# Antibody Fv variants against a stress responsive A/B barrel domain protein

The target was a stress responsive A/B barrel domain protein from Actinomycetes.

Target sequence: MNESQFMHVVAFTLKPGVSREDPRAQAAATITSGHPAAIPEIATWYCGWDITHRPDSADFLLVSTFDTAADCETFQSHPEHQRGKEAWRQIATWMVADILPCGGEHS

Starting Fv, numbered sequentially along each chain: VH: QVQLVQSGAEVKKPGASVKVSCKAFGYSLTKRELHWVRQAPGQGLEWVGWINPNIGIANYAQKFQGRVTMTRDTSISTAYMELSRLRSDDTAVYYCARELRAFSGLIIWGQGTMVTVSS VL: DIQMTQSPSSVSASVGDRVTIACRASESTNLKANWYQQRPGKAPQLLIYANSKLHSGVPSRFSGSGSGTDFTLTINSLQPEDFATYYCQQATINSVTFGGGTKLEIK

The two are predicted to dock like this:
Amino acid sequence: MNESQFMHVVAFTLKPGVSREDPRAQAAATITSGHPAAIPEIATWYCGWDITHRPDSADFLLVSTFDTAADCETFQSHPEHQRGKEAWRQIATWMVADILPCGGEHS
Amino acid sequence: QVQLVQSGAEVKKPGASVKVSCKAFGYSLTKRELHWVRQAPGQGLEWVGWINPNIGIANYAQKFQGRVTMTRDTSISTAYMELSRLRSDDTAVYYCARELRAFSGLIIWGQGTMVTVSS
Amino acid sequence: DIQMTQSPSSVSASVGDRVTIACRASESTNLKANWYQQRPGKAPQLLIYANSKLHSGVPSRFSGSGSGTDFTLTINSLQPEDFATYYCQQATINSVTFGGGTKLEIK
Repeated sequence: MNESQFMHVVAFTLKPGVSREDPRAQAAATITSGHPAAIPEIATWYCGWDITHRPDSADFLLVSTFDTAADCETFQSHPEHQRGKEAWRQIATWMVADILPCGGEHS
Repeated sequence: QVQLVQSGAEVKKPGASVKVSCKAFGYSLTKRELHWVRQAPGQGLEWVGWINPNIGIANYAQKFQGRVTMTRDTSISTAYMELSRLRSDDTAVYYCARELRAFSGLIIWGQGTMVTVSS
Repeated sequence: DIQMTQSPSSVSASVGDRVTIACRASESTNLKANWYQQRPGKAPQLLIYANSKLHSGVPSRFSGSGSGTDFTLTINSLQPEDFATYYCQQATINSVTFGGGTKLEIK
């Protein structure tokens, strides 16, 4: 009820002509990796580059959780998050999914 | 009220494996990342790895890569660390510890599990 | 892995003294340092996180500072209970490292 975790997932796809080795892509990933140090609302944080390079693969994935949806909203307006969004906007598009985590049931 | 309770002391021979458990009380295991840290007798703290309990993905110190596996079972609020191919210099107290927030300091520590590796 | 070089390895001091412990990271990347106190036979306890923020219940005689690769813990006016071992730590998604420790002994 008031204890539900909020999971925020972002999948980034680099724009045509941008490789993962591009200094801008590396800088954006570094900024995103550093968000927990600056944004106290973040409960857990994992991100990394895709390793399979399939035709339908995203390039970079972020998986994060927050204690509440309100914490996620505060994160979204945080200046450090906005800096990361601007870095990604130059070189990528992304998709967002906001879900409640499964307690390890199916899989 | 938040507490981490670890399994009891273990004595192992070189070449064996050990699996240490860490049960969380007073909070959902998925709320925070969980770390494993060891301390050999008379020595400093050494990070072994962490697990993200939501997705079950772990990251290990390079020294332990290939010998350590960290898992969790969220249905019983328990995390595990298994260390294989034990050597005498793996003799240490092994702690599980929970972060305050992502990568913001370890605030809740288990009581520690002594693992002794002797021939 | 990022190394954390902590100095001194031991210090002998008297009640009332001011002690400073240093920690240096091998690489400069968005690092924040945490500091722990460990008494004999006990698990470590968090003192300071994010370079300078005191954990709840920690006396104000403890302070932390630093940026880049250089971090310090200062204990003003040592008390008898402060004689313990102190560790610095950095943590990022890819690397978590403790310093070698500083044993603070009564003179």

All structures and binding effects were computed rather than measured.

## Trial 1: heavy-chain I57V

Heavy-chain I57V gave much lower predicted affinity than the starting design. Ile57, in CDR-H2, had rested against target Tyr46, and the variant could not be placed reliably on the target. Valine is one carbon smaller and may have covered the ring less well, but no dependable structure supported that inference.

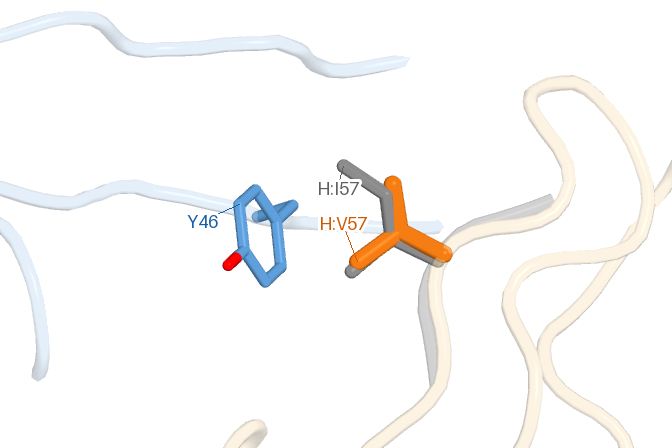
Heavy-chain I57V is overlaid on the earlier pose near target Tyr46, with the old side chain gray, the new one orange and target residues blue. Throughout, dashed lines are the polar contacts of just the one model drawn; the text counts only contacts that most of the models share.

## Trial 2: heavy-chain R32D+E33V+I57L

The calculation strongly disfavored heavy-chain R32D+E33V+I57L. In CDR-H1, Arg32 had formed a salt bridge with target Asp67, while Glu33 lay against target Thr44 and hydrogen-bonded to the Trp45 backbone. Ile57 had contacted target Tyr46. No reliable binding mode emerged. Repulsion between the two aspartates was plausible but could not be separated from the other changes.

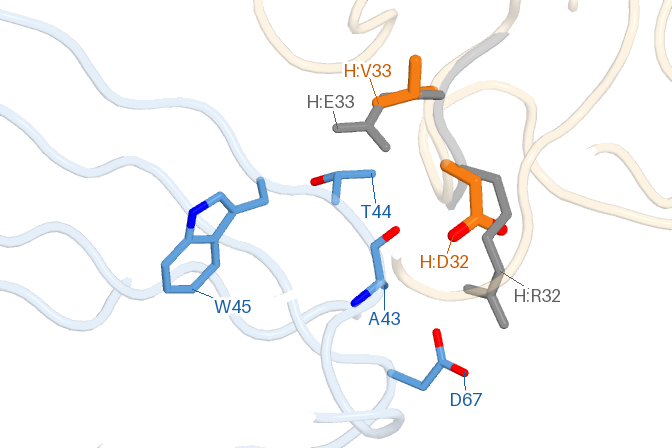
Heavy-chain E33V and R32D are overlaid on the earlier pose near target Thr44, Trp45 and Asp67.

## Trial 3: light-chain I93Q

Light-chain I93Q came out ahead in the prediction and became the current lead. Ile93, in CDR-L3, had packed against target Tyr46 and Cys47. Glutamine kept the tyrosine contact and hydrogen-bonded to the Cys47 backbone, suggesting that its amide satisfied a polar group on this strand that isoleucine could only cover.

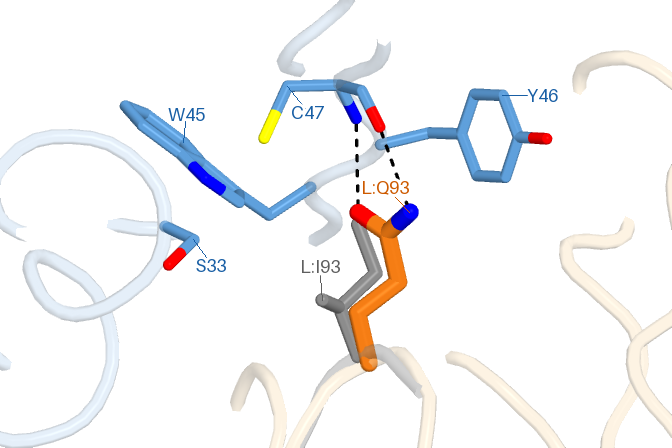
Light-chain I93Q is shown with target Tyr46 and Cys47.

## Trial 4: heavy-chain N54L

Heavy-chain N54L was predicted to stabilize the complex and was carried forward. Asn54, in CDR-H2, had contacted target Met7, whereas leucine reached both Met7 and Pro101. A hydrocarbon side chain probably suited this nonpolar pair better than an amide, enough to offset the lost contact between heavy-chain Ile55 and target Tyr46.

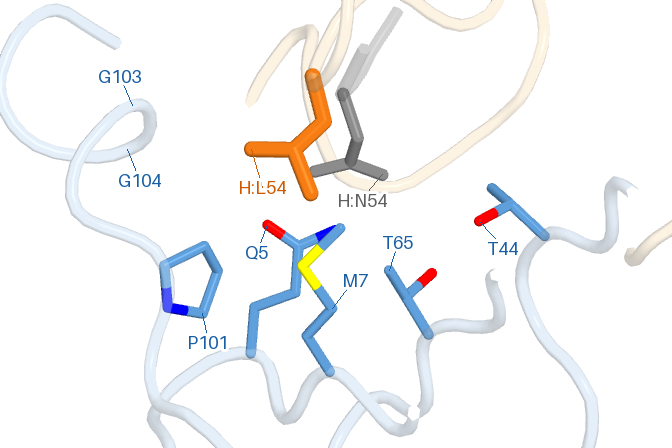
Heavy-chain N54L is shown with target Gln5, Met7 and Pro101.

## Trial 5: heavy-chain T30L+R32W+E33T

With heavy-chain T30L+R32W+E33T, predicted affinity was far lower than for the current lead. Leu30 lost the hydrogen bonding of threonine to target Gln5, Trp32 exchanged the salt bridge to target Asp67 for packing against Ala43, and Thr33 only grazed target Thr44. The combined loss of polar pairing in CDR-H1 was the likely cause.

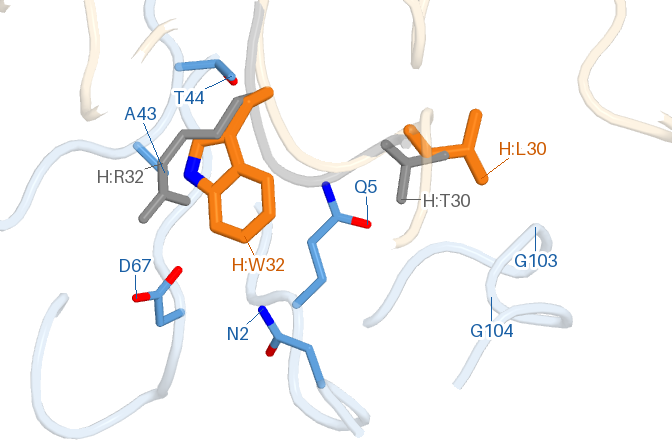
Heavy-chain R32W and T30L appear beside target Gln5, Ala43 and Asp67.

## Trial 6: heavy-chain K31Q

Heavy-chain K31Q came out behind in the prediction. In the current lead, Lys31 of CDR-H1 made only glancing contacts, including with target Glu3 and Asp67. Glutamine reached neither acid, and heavy-chain Arg101 lost its hydrogen bond to the target Pro40 backbone. The positive charge may have helped even without a close ion pair.

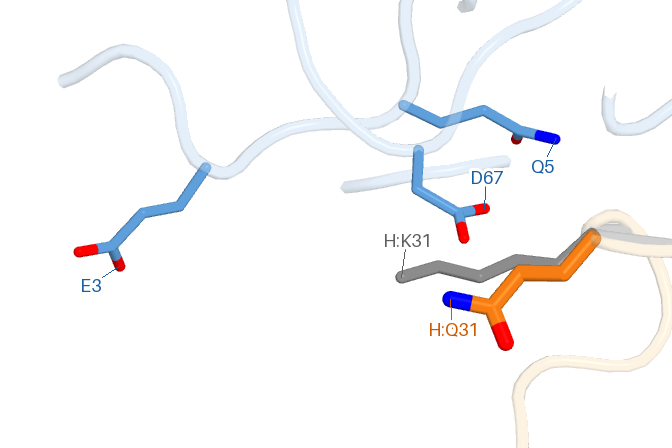
Heavy-chain K31Q is shown with target Glu3, Gln5 and Asp67.

## Trial 7: heavy-chain E33I+I57V + light-chain K32P

Heavy-chain E33I+I57V with light-chain K32P left predicted affinity about unchanged and was not adopted. Ile33 still met target Thr44 but lost the bond to Trp45, Val57 made no lasting contact, and Pro32 in CDR-L1 touched target Ala37 as lysine had. New hydrogen bonds may have compensated: light-chain Asn30 reached the target Thr30 backbone, and light-chain Asn94 reached target Tyr46.

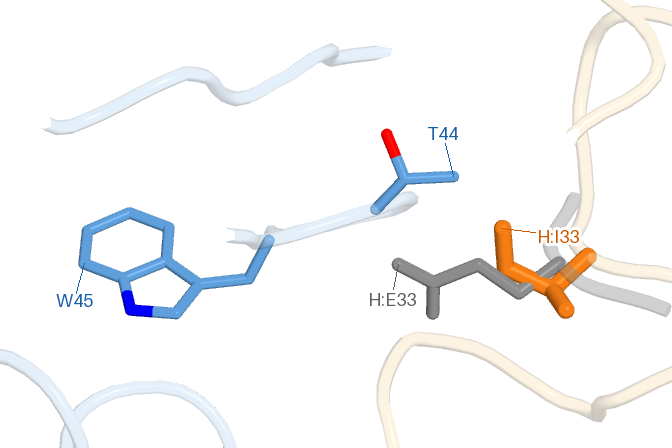
Heavy-chain E33I appears beside target Thr44 and Trp45.

## Trial 8: heavy-chain I57V+E99D+I107D

Heavy-chain I57V+E99D+I107D was favored by the calculation and became the current lead. Val57 retained the contact with target Tyr46, while CDR-H3 positions 99 and 107 had no persistent target contact before or after. Heavy-chain Ala102 lost a backbone hydrogen bond to target Ile42. These contacts did not explain the gain. An effect on loop shape was possible, but neither aspartate was tested alone.

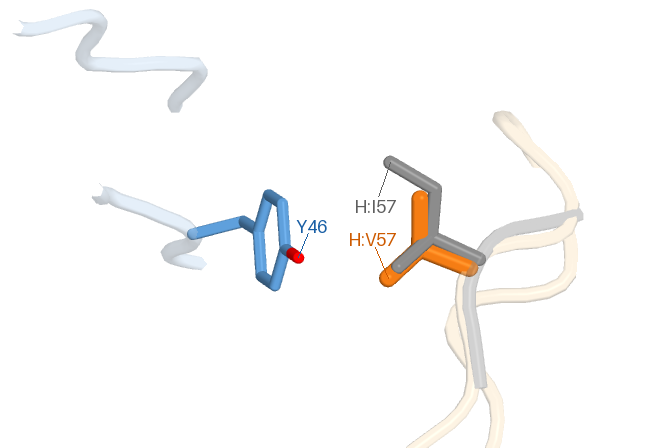
Heavy-chain I57V is shown with target Tyr46.

## Trial 9: heavy-chain R32Y

Heavy-chain R32Y was predicted to destabilize the complex severely. Tyrosine gave up the salt bridge to target Asp67 and merely brushed Thr44. New packing of heavy-chain Lys31 against target Gln5, and of heavy-chain Arg101 against target Ala43, did not make up the loss. This single mutation suggested that position 32 depended on charge pairing more than bulk.

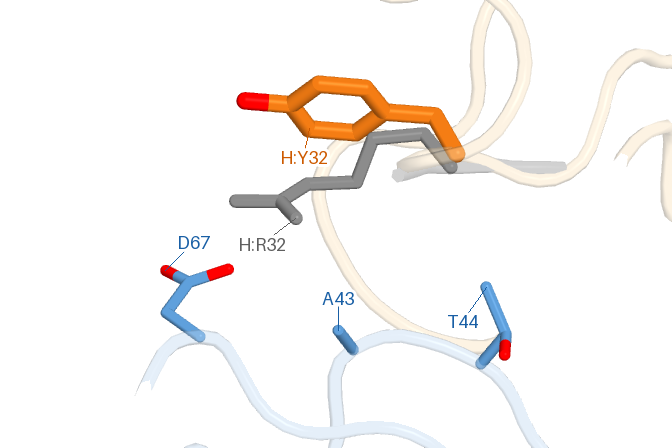
Heavy-chain R32Y appears beside target Ala43, Thr44 and Asp67.

## Trial 10: light-chain Q93Y

Predicted affinity was lower with light-chain Q93Y. Tyrosine preserved the contact with target Tyr46 and the hydrogen bond to the Cys47 backbone, and added packing against Ser33, Trp45 and Cys47. However, heavy-chain Ala102 lost contact with target Ile42, so the larger ring may have disturbed the fit of CDR-H3.

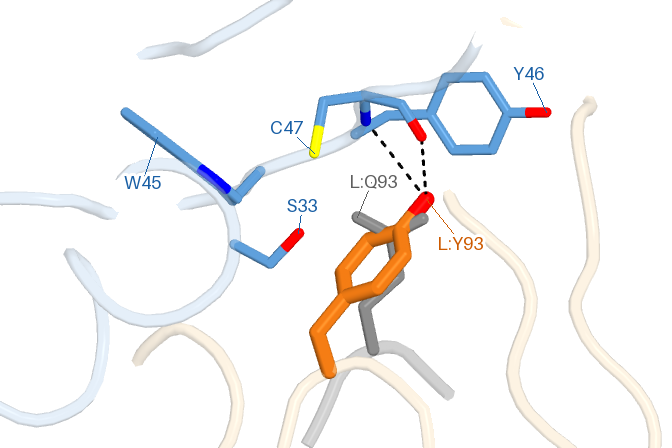
Light-chain Q93Y is shown with target Ser33, Trp45, Tyr46 and Cys47.

## Trial 11: heavy-chain E33Y

Heavy-chain E33Y came out far behind in the prediction. Like glutamate, tyrosine lay against target Thr44 and hydrogen-bonded to the Trp45 backbone, although heavy-chain Val57 came away from target Tyr46. The contacts did not fully explain so large a penalty, which may have reflected added bulk or lost charge.

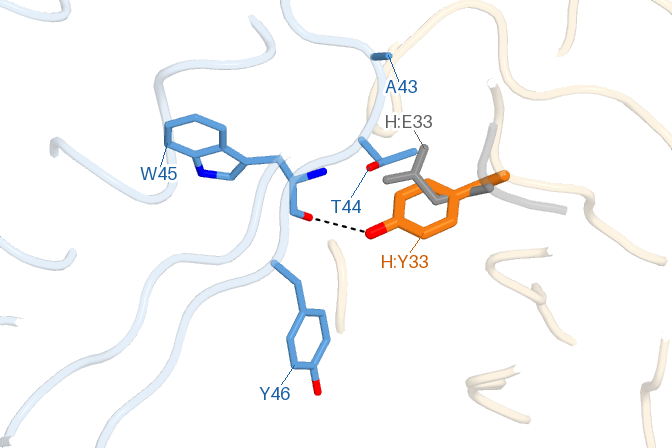
Heavy-chain E33Y appears beside target Thr44, Trp45 and Tyr46.

## Trial 12: heavy-chain E33N+L54S + light-chain Q93F

Combining heavy-chain E33N+L54S with light-chain Q93F lowered predicted affinity sharply. The shorter Asn33 lost the bond to target Trp45, and Ser54 traded packing against target Met7 and Pro101 for marginal contacts. Phe93 covered target Trp45, Tyr46 and Cys47, but its ring could not hydrogen-bond to the backbone. Any of these losses could have contributed.

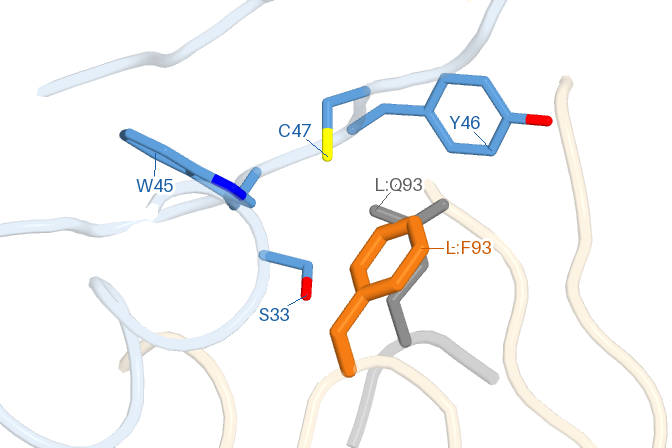
Light-chain Q93F is shown with target Trp45, Tyr46 and Cys47.

## Trial 13: heavy-chain E33D+A102F+F103N

Heavy-chain E33D+A102F+F103N was heavily disfavored by the calculation. Asp33 kept the charge but lost the bond to target Trp45, probably through shorter reach. In CDR-H3, Phe102 retained its contacts with target Pro36 and Ala43 but exchanged Ile42 and Thr44 for Trp45, while Asn103 lost the contact that Phe103 had made with that tryptophan. Light-chain Gln93 also left target Tyr46. Individual contributions were unresolved.

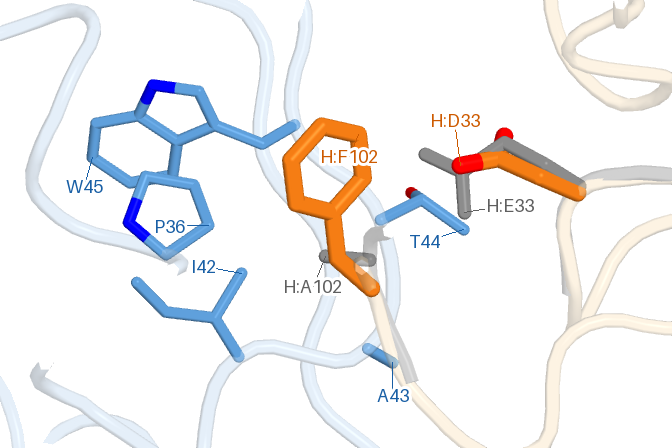
Heavy-chain A102F and E33D appear beside target Pro36, Ile42, Ala43, Thr44 and Trp45.

## Trial 14: heavy-chain V57I

Heavy-chain V57I came out about level in the prediction, and the current lead kept valine. Both side chains rested against target Tyr46. The extra carbon thus seemed to matter little here, in contrast to trial 1, suggesting that its effect depended on the surrounding sequence.

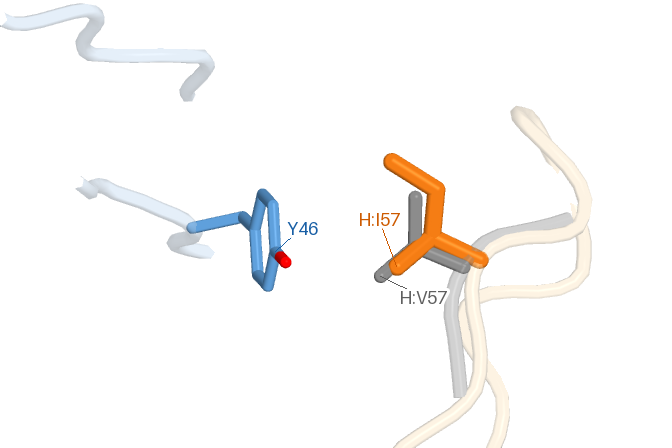
Heavy-chain V57I is shown with target Tyr46.

## Trial 15: heavy-chain K31T+E33L+L54E

Heavy-chain K31T+E33L+L54E was predicted to destabilize the complex greatly. The model gave no trustworthy arrangement, so any explanation rested on chemistry. Thr31 removed a positive charge near target Glu3 and Asp67, the Leu33 side chain could not hydrogen-bond to target Trp45, and Glu54 put a charge where leucine had met target Met7 and Pro101.

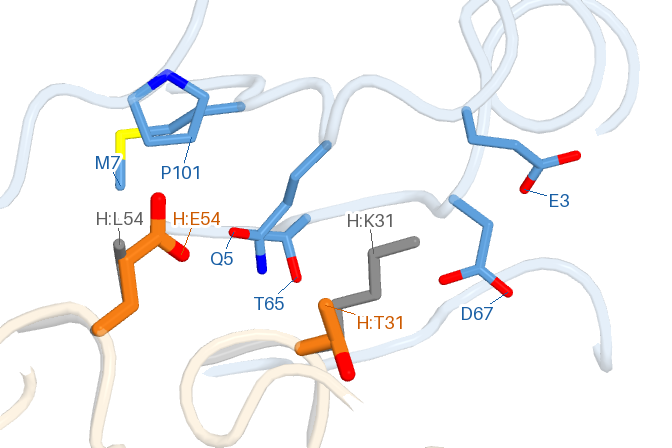
Heavy-chain L54E and K31T are overlaid on the earlier pose near target Glu3, Met7, Asp67 and Pro101.

## Trial 16: heavy-chain E33Q+L54M + light-chain Q93L

Heavy-chain E33Q+L54M with light-chain Q93L fell far behind in the prediction. Gln33 reproduced the contacts of glutamate, Met54 added target Gln5 to those of leucine, and heavy-chain Ala102 regained its backbone bond to target Ile42. Leu93, however, left target Tyr46 and Cys47 for Trp45. That was the clearest loss, although removing the charge at heavy-chain position 33 may also have mattered.

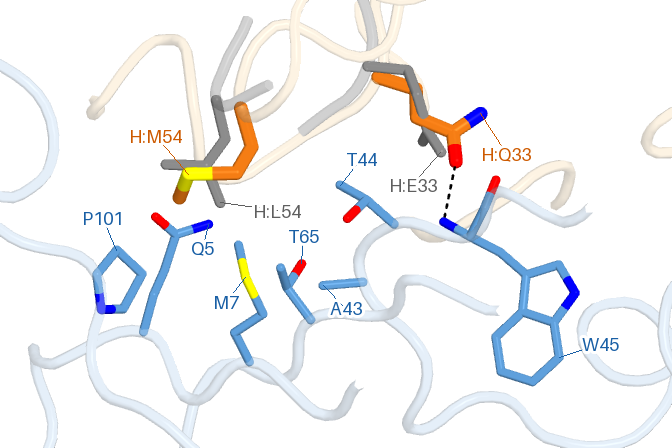
Heavy-chain L54M and E33Q appear beside target Gln5, Met7, Thr44, Trp45 and Pro101.

## Trial 17: heavy-chain E33M

The calculation disfavored heavy-chain E33M. Methionine stayed against target Thr44 without bonding to the Trp45 backbone, and heavy-chain Ala102 lost contact with target Pro36. Heavy-chain Asn52 formed its own hydrogen bond to the Trp45 backbone, which, with new packing by heavy-chain Lys31 and Arg101, may have limited the penalty.

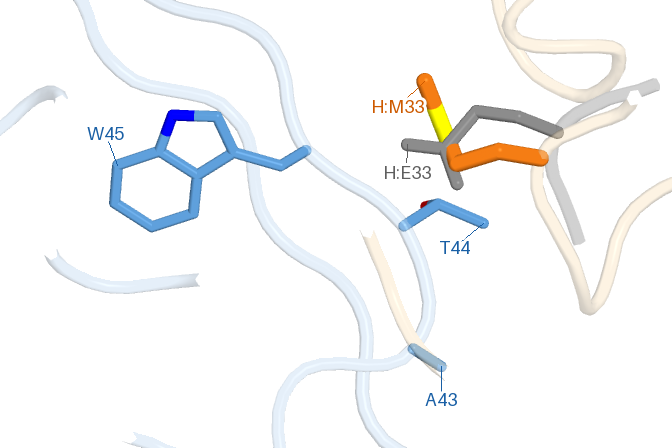
Heavy-chain E33M is shown with target Ala43, Thr44 and Trp45.

## Trial 18: heavy-chain R101Y

Predicted affinity was much lower with heavy-chain R101Y. In the current lead, Arg101 of CDR-H3 lay against target Pro40 and formed a salt bridge with Asp67. The variant had no well-defined binding mode, plausibly because a neutral, rigid ring could replace neither the charge nor the reach of arginine.

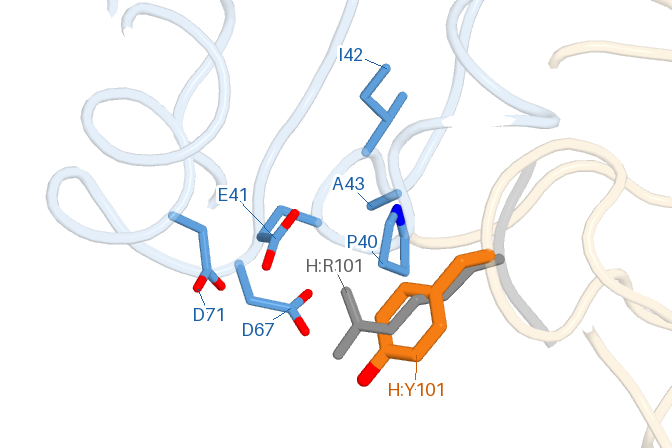
Heavy-chain R101Y is overlaid on the earlier pose near target Pro40 and Asp67.

## Final design: heavy-chain N54L+I57V+E99D+I107D + light-chain I93Q

The best design was the lead from trial 8, which included the mutations of trials 3 and 4. Its predicted affinity was much higher than that of the starting Fv, and its interface was modelled with confidence.

Final sequence: VH: QVQLVQSGAEVKKPGASVKVSCKAFGYSLTKRELHWVRQAPGQGLEWVGWINPLIGVANYAQKFQGRVTMTRDTSISTAYMELSRLRSDDTAVYYCARDLRAFSGLDIWGQGTMVTVSS VL: DIQMTQSPSSVSASVGDRVTIACRASESTNLKANWYQQRPGKAPQLLIYANSKLHSGVPSRFSGSGSGTDFTLTINSLQPEDFATYYCQQATQNSVTFGGGTKLEIK

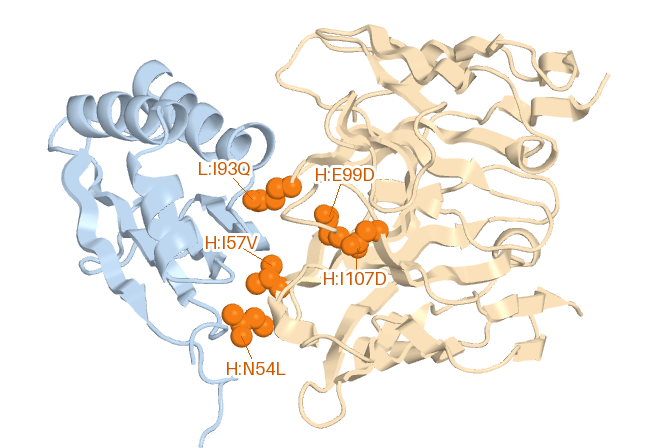
The final complex is shown with the target pale blue, the binder pale orange and the side chains that differ from the start as orange spheres.

## What the predictions favored

Around target Asp67, the predictions favored positive charge, supplied by heavy-chain Arg32 and Arg101 with Lys31 nearby. Along the target strand from Ala43 to Cys47, they favored partners for the backbone: heavy-chain Glu33 at Trp45, light-chain Gln93 at Cys47, and the main chain of the small heavy-chain Ala102 at Ala43. Heavy-chain Thr30 hydrogen-bonded to target Gln5, although neither it nor Ala102 was mutated alone.

Nonpolar side chains completed the interface. Leucine was preferred to asparagine at heavy-chain position 54, facing target Met7 and Pro101, and either valine or isoleucine served at position 57 against target Tyr46 in the final background. Heavy-chain Trp50 and Phe103 met target Tyr46 and Trp45, respectively, but their contributions were not isolated.

The predictions argued against aromatic replacements for either arginine, and against tyrosine at heavy-chain position 33 or light-chain position 93, even when hydrogen bonding survived. Replacing heavy-chain Glu33 never gave a gain and broke even only with isoleucine alongside other mutations. Overall, they favored arginines at the acidic site, slender polar side chains along the strand and aliphatic packing beside it.